Improving a minibinder against a YdhG-like protein

The target is a YdhG-like domain-containing protein from Bacillota, possibly shown here as one domain of a longer chain.

Target sequence: MEKRKWESVQEYLDAADEKEKPYLEKMRALIREELPDAEECISYNMPAYRRKKVLVYFAAGKNHLGFYPTPGPIEHYAEDLKEYHTSKGSVQFPYAKPLPEELIRKMIRYRAEEEK

Starting minibinder, 78 residues: SEEEREEEIHAIAEQILEAMEEGQTEEAMRLLEELYAAAKGSFPSAEEAEELFEKIMQALIEKDYDKLIDLFIQLEEQ

In silico complex, binder last:
């Protein structure tokens, strides 16, 4: 992903290269399906989804899609995430593997429930 | 309020990222001091606050923006 200031998630996705774009599009679709009422925006110069506060972020890394659901979902689903590289608030999904769609949906729903 | 604290922390964190992107290392370090002052009261102990801020400092030095953003998100959730 090129380095510049993004004004919208669509602009961010339009700039993606061929290896990044399918993962970005799928993540966007998953989040919009689970959070149809959240505002799509840019925060920390990344795609983000907010209600009162940002619930989740994502961004293209060099060899992975970065997903930032914050610490709660990462801790809760730690066992299911053990094959992935994680930090306290994030997980890396390698472009070499398909996205674990149902797990991602669970993390999004968990985060949304935390911030009800 | 917690909402006001989170907004302040987020705003300073955004300024740090912008300063780093512009090569303004001294400004980024000054803003880190402001961030610490805004956030330290949310931690159970000074030791825990210092530990997280050491990681933030290290990520700044390494220019590891992905890690820095992750740490800022952790900070907001304190």
């Amino acid at each position: 992903m090129e380095k510049r200031k993004w004004e919208s998630v669509q602009e961010y996705l339009d700039a993606a290269d061929e290896k990044e774009k399918p993962y970005l599009e799928k993540m966007r679709a998953l989040i919009r399906e689970e959070l149809p009422d959240a505002e799509e925006c840019i925060s920390y110069n990344m795609p983000a989804y907010r209600r009162k506060k940002v619930l989740v972020y994502f961004a293209a890394g060099k060899n992975h899609l970065g997903f930032y659901p914050t610490p709660g979902p990462i801790e809760h689903y730690a066992e299911d995430l053990k094959e992935y590289h994680t930090s306290k608030g994030s997980v890396q999904f390698p472009y070499a593997k398909p996205l674990p769609e149902e797990l991602i949906r669970k993390m999004i729903r968990y985060r949304a429930e935390e911030e009800k | 309020s917690e909402e006001e604290r989170e907004e302040e922390i987020h705003a300073i964190a955004e300024q740090i990222l912008e300063a780093m992107e512009e090569g303004q290392t001294e400004e980024a370090m000054r803003l880190l001091e402001e961030l610490y002052a805004a956030a330290k009261g949310s931690f159970p102990s000074a030791e825990e606050a210092e530990e997280l801020f050491e990681k933030i400092m290290q990520a700044l030095i390494e220019k590891d923006y992905d890690k820095l953003i992750d740490l800022f998100i952790q900070l907001e959730e304190q």

The site on the target includes a loop bearing Tyr44, the strand residues Ser43, Met46, Tyr57 and Tyr68, a loop from Ser87 to Ser90, and nearby Lys5, Thr70, Pro71 and Arg111. The binder faces it with helices 1 and 4. All structures and shifts in binding described here are computed, and none has been checked by experiment. Each mutant is compared with the parent sequence, the best design so far. Residues belong to the binder unless marked as the target's.

1. E21D changes a helix 1 glutamate resting against target Lys3, and Y65R replaces a helix 4 tyrosine that grazes the same lysine. Predicted affinity increases, and both changes are kept. Asp21 has no steady contact, while Arg65 lightly touches target Tyr44 and Asn45. These faint contacts do not show which change helps.

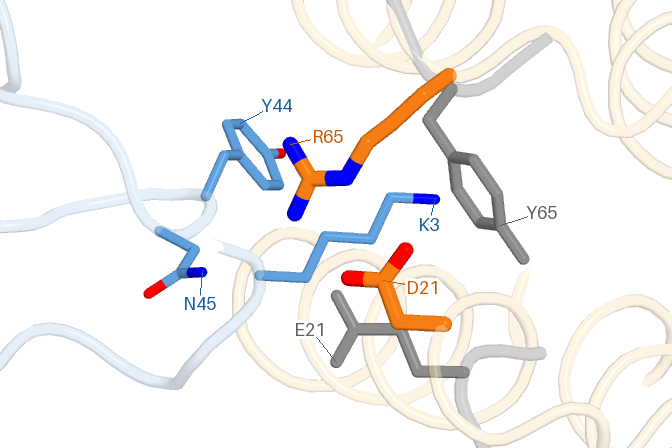
Y65R and E21D near target Lys3, Tyr44 and Asn45, with old side chains gray, new ones orange and target residues blue. Dashes in these pictures mark polar contacts in a single prediction; the description keeps to bonds found in a majority of the models.

2. I69V, D70Q and E77R alter helix 4. Ile69 contacts target Tyr44, Met46 and Tyr68, Asp70 hydrogen-bonds to the backbone of target Gly89 and Ser90, and Glu77 forms salt bridges with target Lys53 and Arg111. The mutant is predicted to bind far worse. Val69 loses target Tyr68, Gln70 trades the backbone bonds for one to target Ser87, and Arg77 brings positive charge beside target Arg111. Each could contribute.

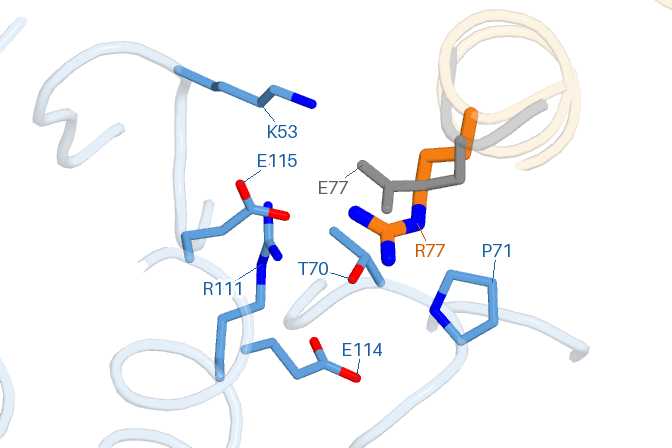
E77R with target Lys53, Arg111 and Glu115.

3. H10M replaces a helix 1 histidine that hydrogen-bonds to target Ser43 and Tyr44, and Q74E a helix 4 glutamine lying against target Lys88. The predicted effect is negative. Glu74 gains a salt bridge to that lysine, but Met10 only packs, and Asp70 loses its bonds to the target backbone. The lost hydrogen bonds may outweigh the new charge pair.

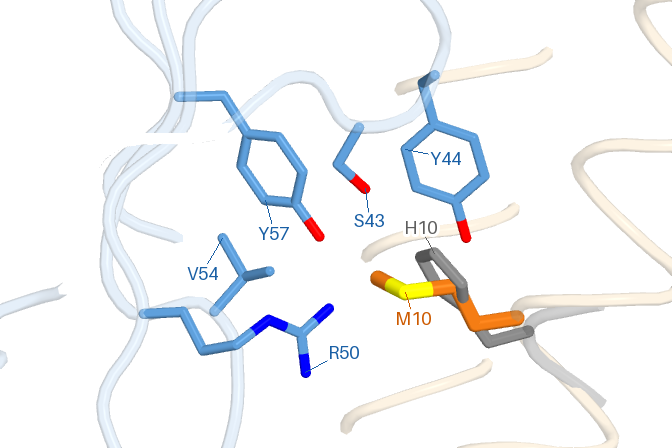
H10M beside target Ser43, Tyr44 and Tyr57.

4. H10F and Q74Y put large rings at the same two positions, while E18D shortens a helix 1 glutamate paired with target Lys5. Predicted affinity decreases sharply. Asp18 keeps the salt bridge, and Tyr74 touches target Pro71 and Lys88. Phe10 cannot make the histidine's hydrogen bonds, and Asp70 again releases the target backbone, both plausible causes.

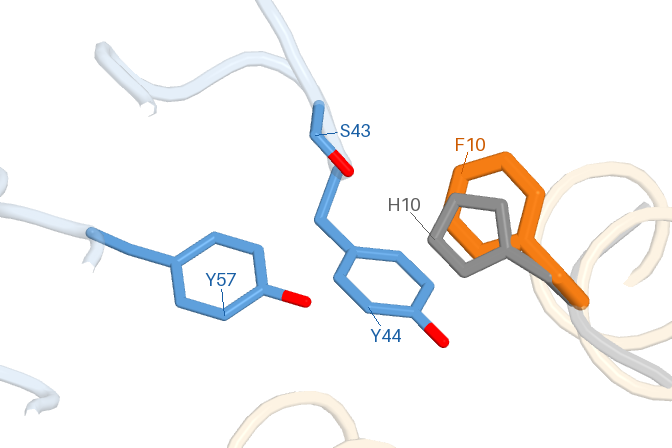
H10F with target Ser43, Tyr44 and Tyr57.

5. E14A and E76I replace glutamates on helices 1 and 4 that hydrogen-bond to target Tyr44, through its backbone and side chain respectively. The pair is expected to reduce affinity greatly. Ala14 still packs against the tyrosine and Ile76 skims it, but both bonds disappear, along with His10's bond to it. This tyrosine seems to need polar partners as well as cover.

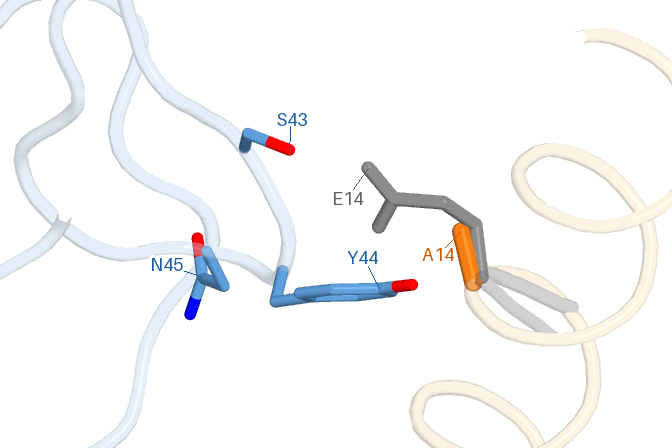
E14A beside target Ser43, Tyr44 and Asn45.

6. H10Q and E14W change two helix 1 hydrogen-bond partners of target Tyr44. Together they are predicted to destabilize the complex severely. Gln10 bonds only to target Ser43, Trp14 lies against target Asn45, and Leu17 and Ile69 lose contact with the tyrosine. The bulky tryptophan may shift the binder on the loop.

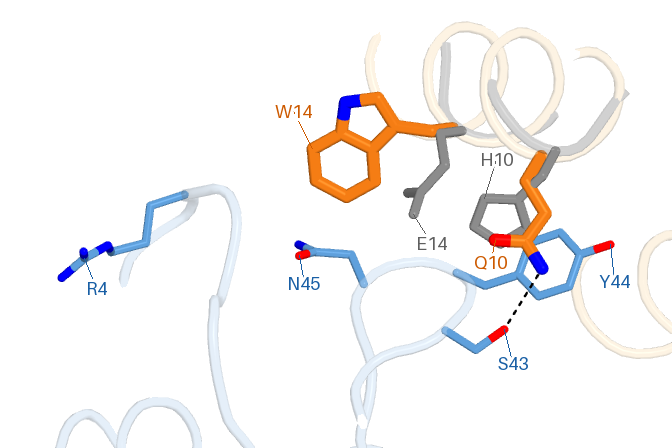
H10Q and E14W near target Ser43, Tyr44 and Asn45, with the parent overlaid on the mutant's pose.

7. A13E replaces a helix 1 alanine touching target Tyr44, and D66P a helix 4 aspartate hydrogen-bonded to target Tyr68. This mutant is predicted to bind better and becomes the parent sequence. Glu13 keeps the packing and adds a hydrogen bond to target Tyr44, while Pro66 only brushes target Tyr68. The added bond is a likely benefit, though the two changes are not separated.

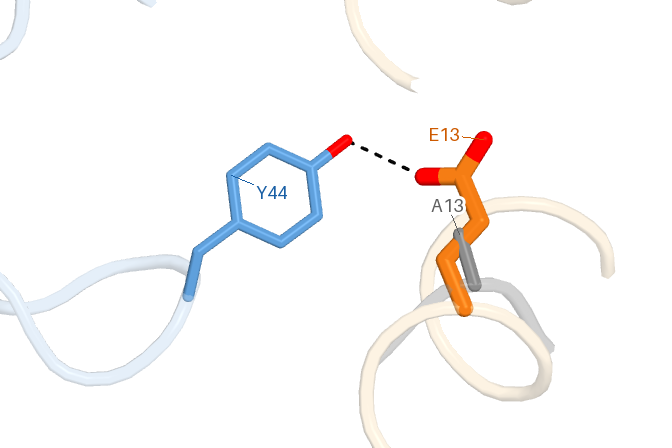
A13E beside target Tyr44.

8. E14D shortens the side chain bonded to the backbone of target Tyr44, and E18S replaces a glutamate that, in this model, just reaches target Lys5. Predicted affinity decreases. Asp14 loses the bond and Ser18 has no steady partner. Aspartate keeps the charge at position 14 but apparently lacks the reach.

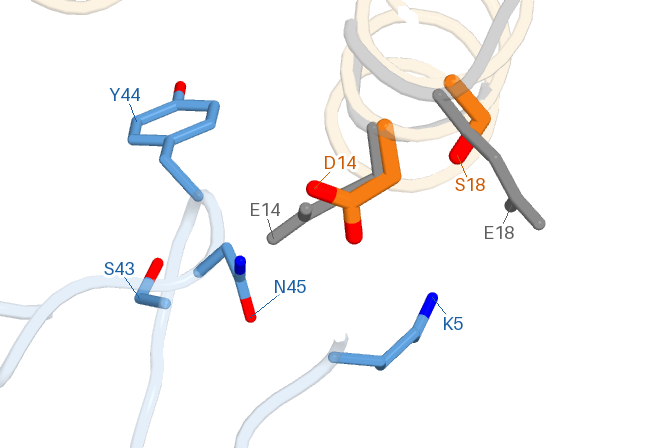
E14D and E18S with target Lys5 and Tyr44.

9. E7A in helix 1 and M57R in helix 3 change residues without steady target contacts. E77M replaces a glutamate paired with target Arg111 but also close to target Glu115. The predicted effect is positive, and all three are carried forward. Ala7 and Arg57 stay off the interface, and Met77 lightly touches target Thr70, Pro71 and Arg111. Relief of repulsion between the glutamates may help, but the distant changes could matter too.

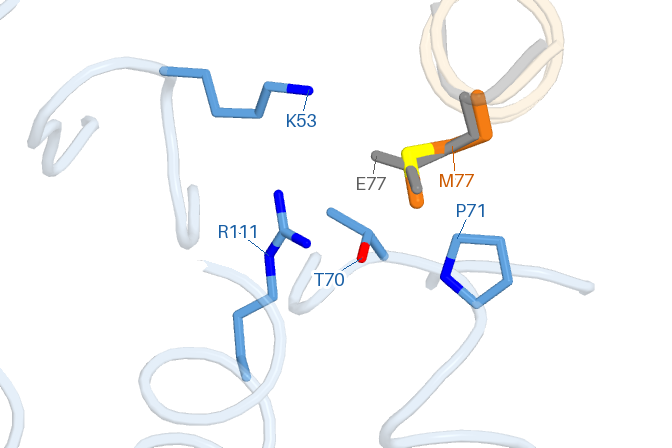
E77M with target Thr70, Pro71 and Arg111.

10. L17V trims a helix 1 leucine resting on target Tyr44, E51A changes a helix 3 residue outside the interface, and Q74R replaces the glutamine against target Lys88. The combination is expected to reduce affinity substantially. Val17 still touches the tyrosine, perhaps less snugly, and Arg74 probably repels the lysine.

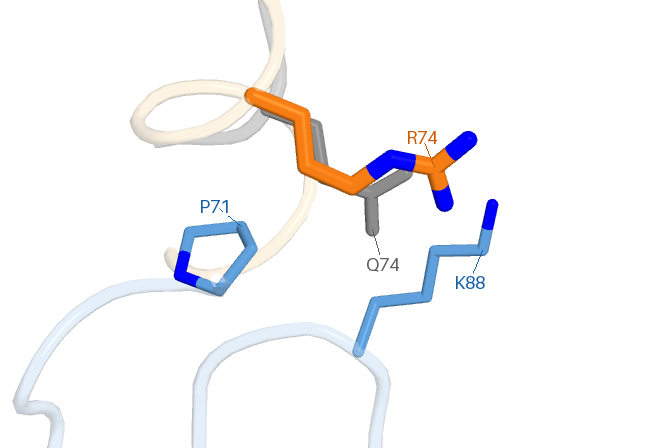
Q74R beside target Pro71 and Lys88.

11. D64N changes a loop residue with no steady target contact, and I69L reshapes the side chain against target Tyr44, Met46 and Tyr68. Predicted affinity falls steeply. Leu69 keeps these neighbors and Asn64 gains none, but His10 loses its hydrogen bond to target Tyr44. Different branching may disturb the fit, although the contacts hardly explain so large a drop.

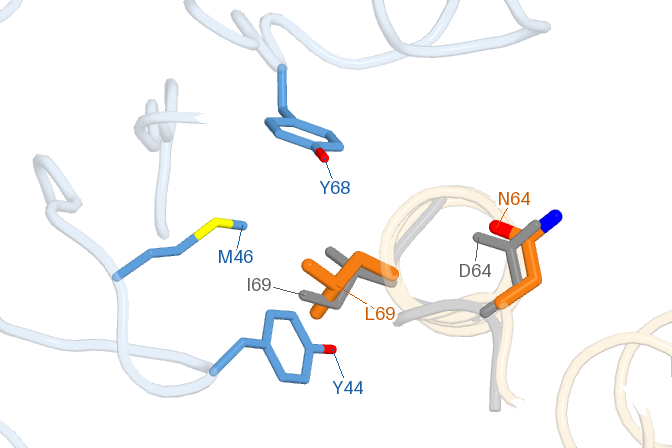
I69L and D64N with target Tyr44, Met46 and Tyr68.

12. E18D and Q74K change the partners of target Lys5 and Lys88, while I73E replaces a helix 4 isoleucine packed against target Tyr57, Tyr68 and Thr70. The predicted effect is strongly negative. The complex cannot be modelled reliably, so new contacts are unknown. A charge on the aromatic patch and a lysine facing another lysine are both plausible liabilities.

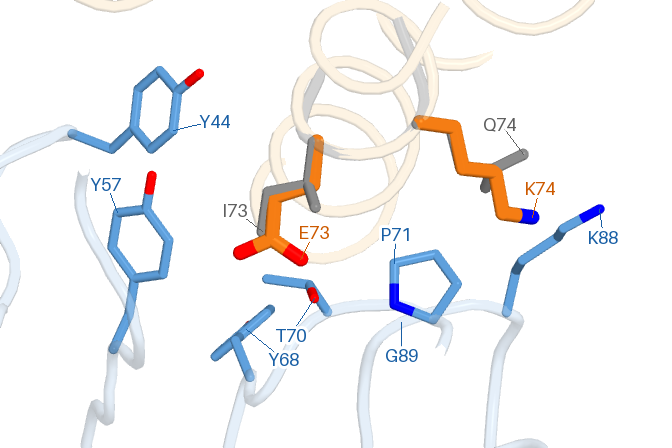
I73E and Q74K overlaid on the parent's pose, near target Tyr57, Tyr68, Thr70 and Lys88.

13. D21E restores glutamate at a position now without steady contact, and Q74R replaces the glutamine beside target Lys88. The mutant is predicted to bind worse. Glu21 finds no partner, while Arg74 sits close to the lysine, making charge repulsion the likelier explanation.

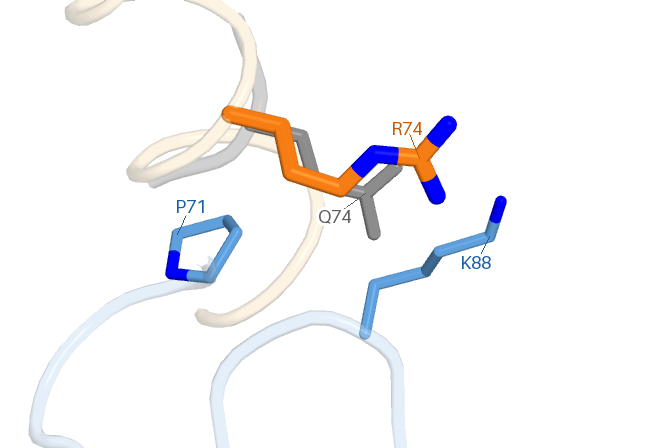
Q74R with target Pro71 and Lys88.

14. E14H replaces the glutamate bonded to the backbone of target Tyr44, and Q74P the glutamine touching target Lys88. A large decrease in affinity is predicted, and the binder's placement is uncertain. Histidine may fail to make the backbone bond, and proline this far into helix 4 could distort it.

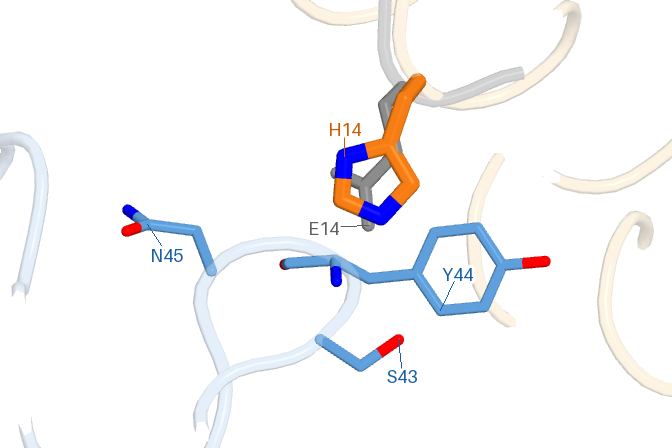
E14H near target Ser43, Tyr44 and Asn45.

15. E13V, L17K and I69L change residues packed around target Tyr44, with Glu13 also hydrogen-bonded to it. They are predicted to destabilize the complex greatly. No dependable bound structure emerges, but valine cannot supply that bond, and lysine probably suits the ring less well than leucine.

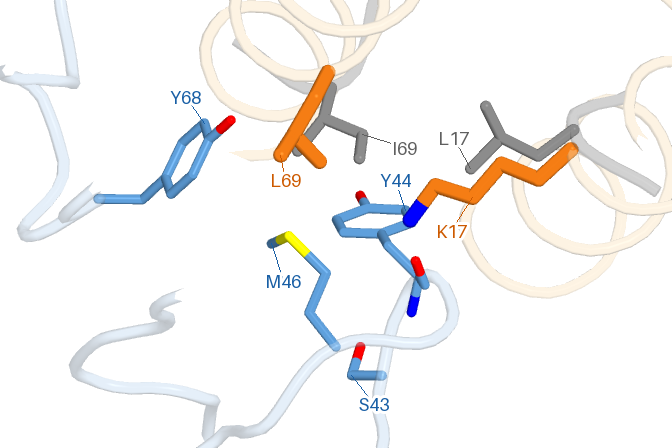
I69L and L17K overlaid on the parent's pose, near target Tyr44, Met46 and Tyr68.

16. F72L replaces a helix 4 phenylalanine against target Tyr44, and Q74R the glutamine against target Lys88. This mutant is predicted to bind much worse. Leu72 still meets the tyrosine, but His10 loses its bond to it, and Arg74 again faces a like charge. The drop exceeds that of mutant 13, suggesting that the phenyl ring matters.

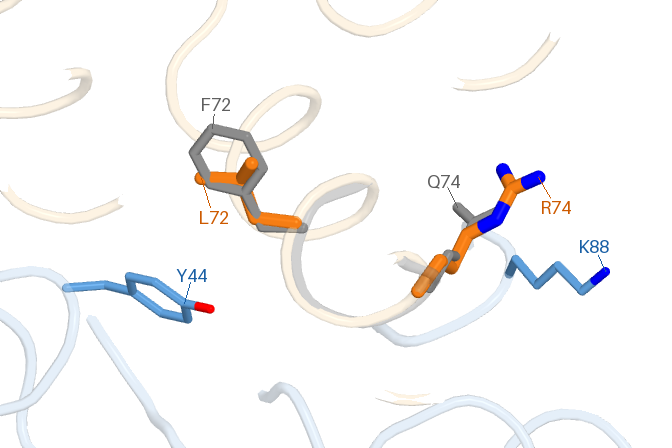
Q74R and F72L with target Tyr44 and Lys88.

17. I73V shortens the isoleucine on target Tyr57, Tyr68 and Thr70, Q74Y replaces the neighbor of target Lys88, and M77S replaces a methionine loosely touching target Thr70, Pro71 and Arg111. Predicted affinity drops sharply. Tyr74 and Ser77 contact target Lys88 and Pro71 respectively, but Val73 no longer reaches target Tyr68, and Asp70 loses its bond to target Gly89. A looser fit of helix 4 may be responsible.

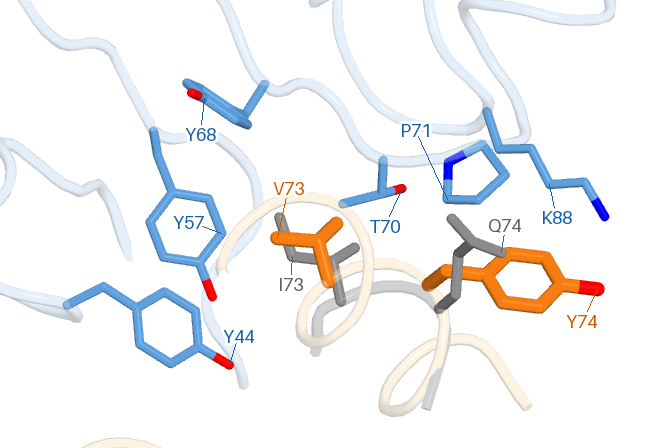
I73V and Q74Y with target Tyr57, Tyr68, Thr70 and Lys88.

18. E18D shortens the glutamate paired with target Lys5, and K67A removes a helix 4 lysine with no steady target contact. Predicted affinity is essentially unchanged, so the parent sequence stays. Asp18 keeps the salt bridge and Ala67 makes no steady contact. This suggests that the other changes caused the losses in mutants 4 and 12.

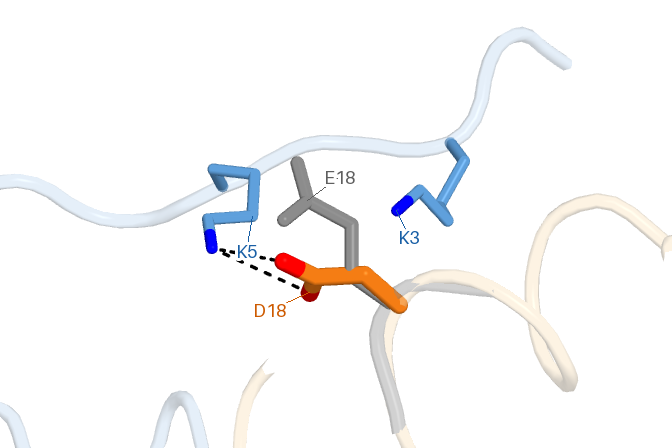
E18D beside target Lys3 and Lys5.

The best design is mutant 9, which carries E7A, A13E, E21D, M57R, Y65R, D66P and E77M. It is predicted to bind far better than the starting design, and its interface is modelled with confidence.

Final sequence: SEEEREAEIHAIEEQILEAMDEGQTEEAMRLLEELYAAAKGSFPSAEEAEELFEKIRQALIEKDRPKLIDLFIQLEMQ

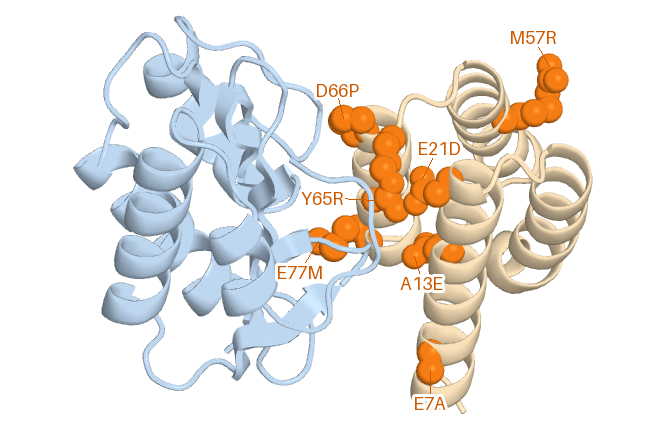
The final complex, with the target pale blue, the binder pale orange and side chains that differ from the start as orange spheres.

The predictions favor a binder that surrounds target Tyr44 with both polar and nonpolar groups. His10, Glu13 and Glu76 hydrogen-bond to its side chain, Glu14 and Arg65 bond to its backbone, and Leu17, Ile69 and Phe72 pack against it. Alongside, Ile73 covers target Tyr57 and Tyr68, Asp70 holds the backbone of target Gly89, and neutral Gln74 lies against target Lys88. Either acidic residue appears to serve at position 18, and position 77 can do without a salt bridge.

Because the changes came in groups, lessons about single positions remain inferences. The predictions argue against removing hydrogen-bonding groups around target Tyr44, shortening Glu14, shrinking, reshaping or charging the hydrophobic contacts, and placing positive charge beside target Lys88 or Arg111.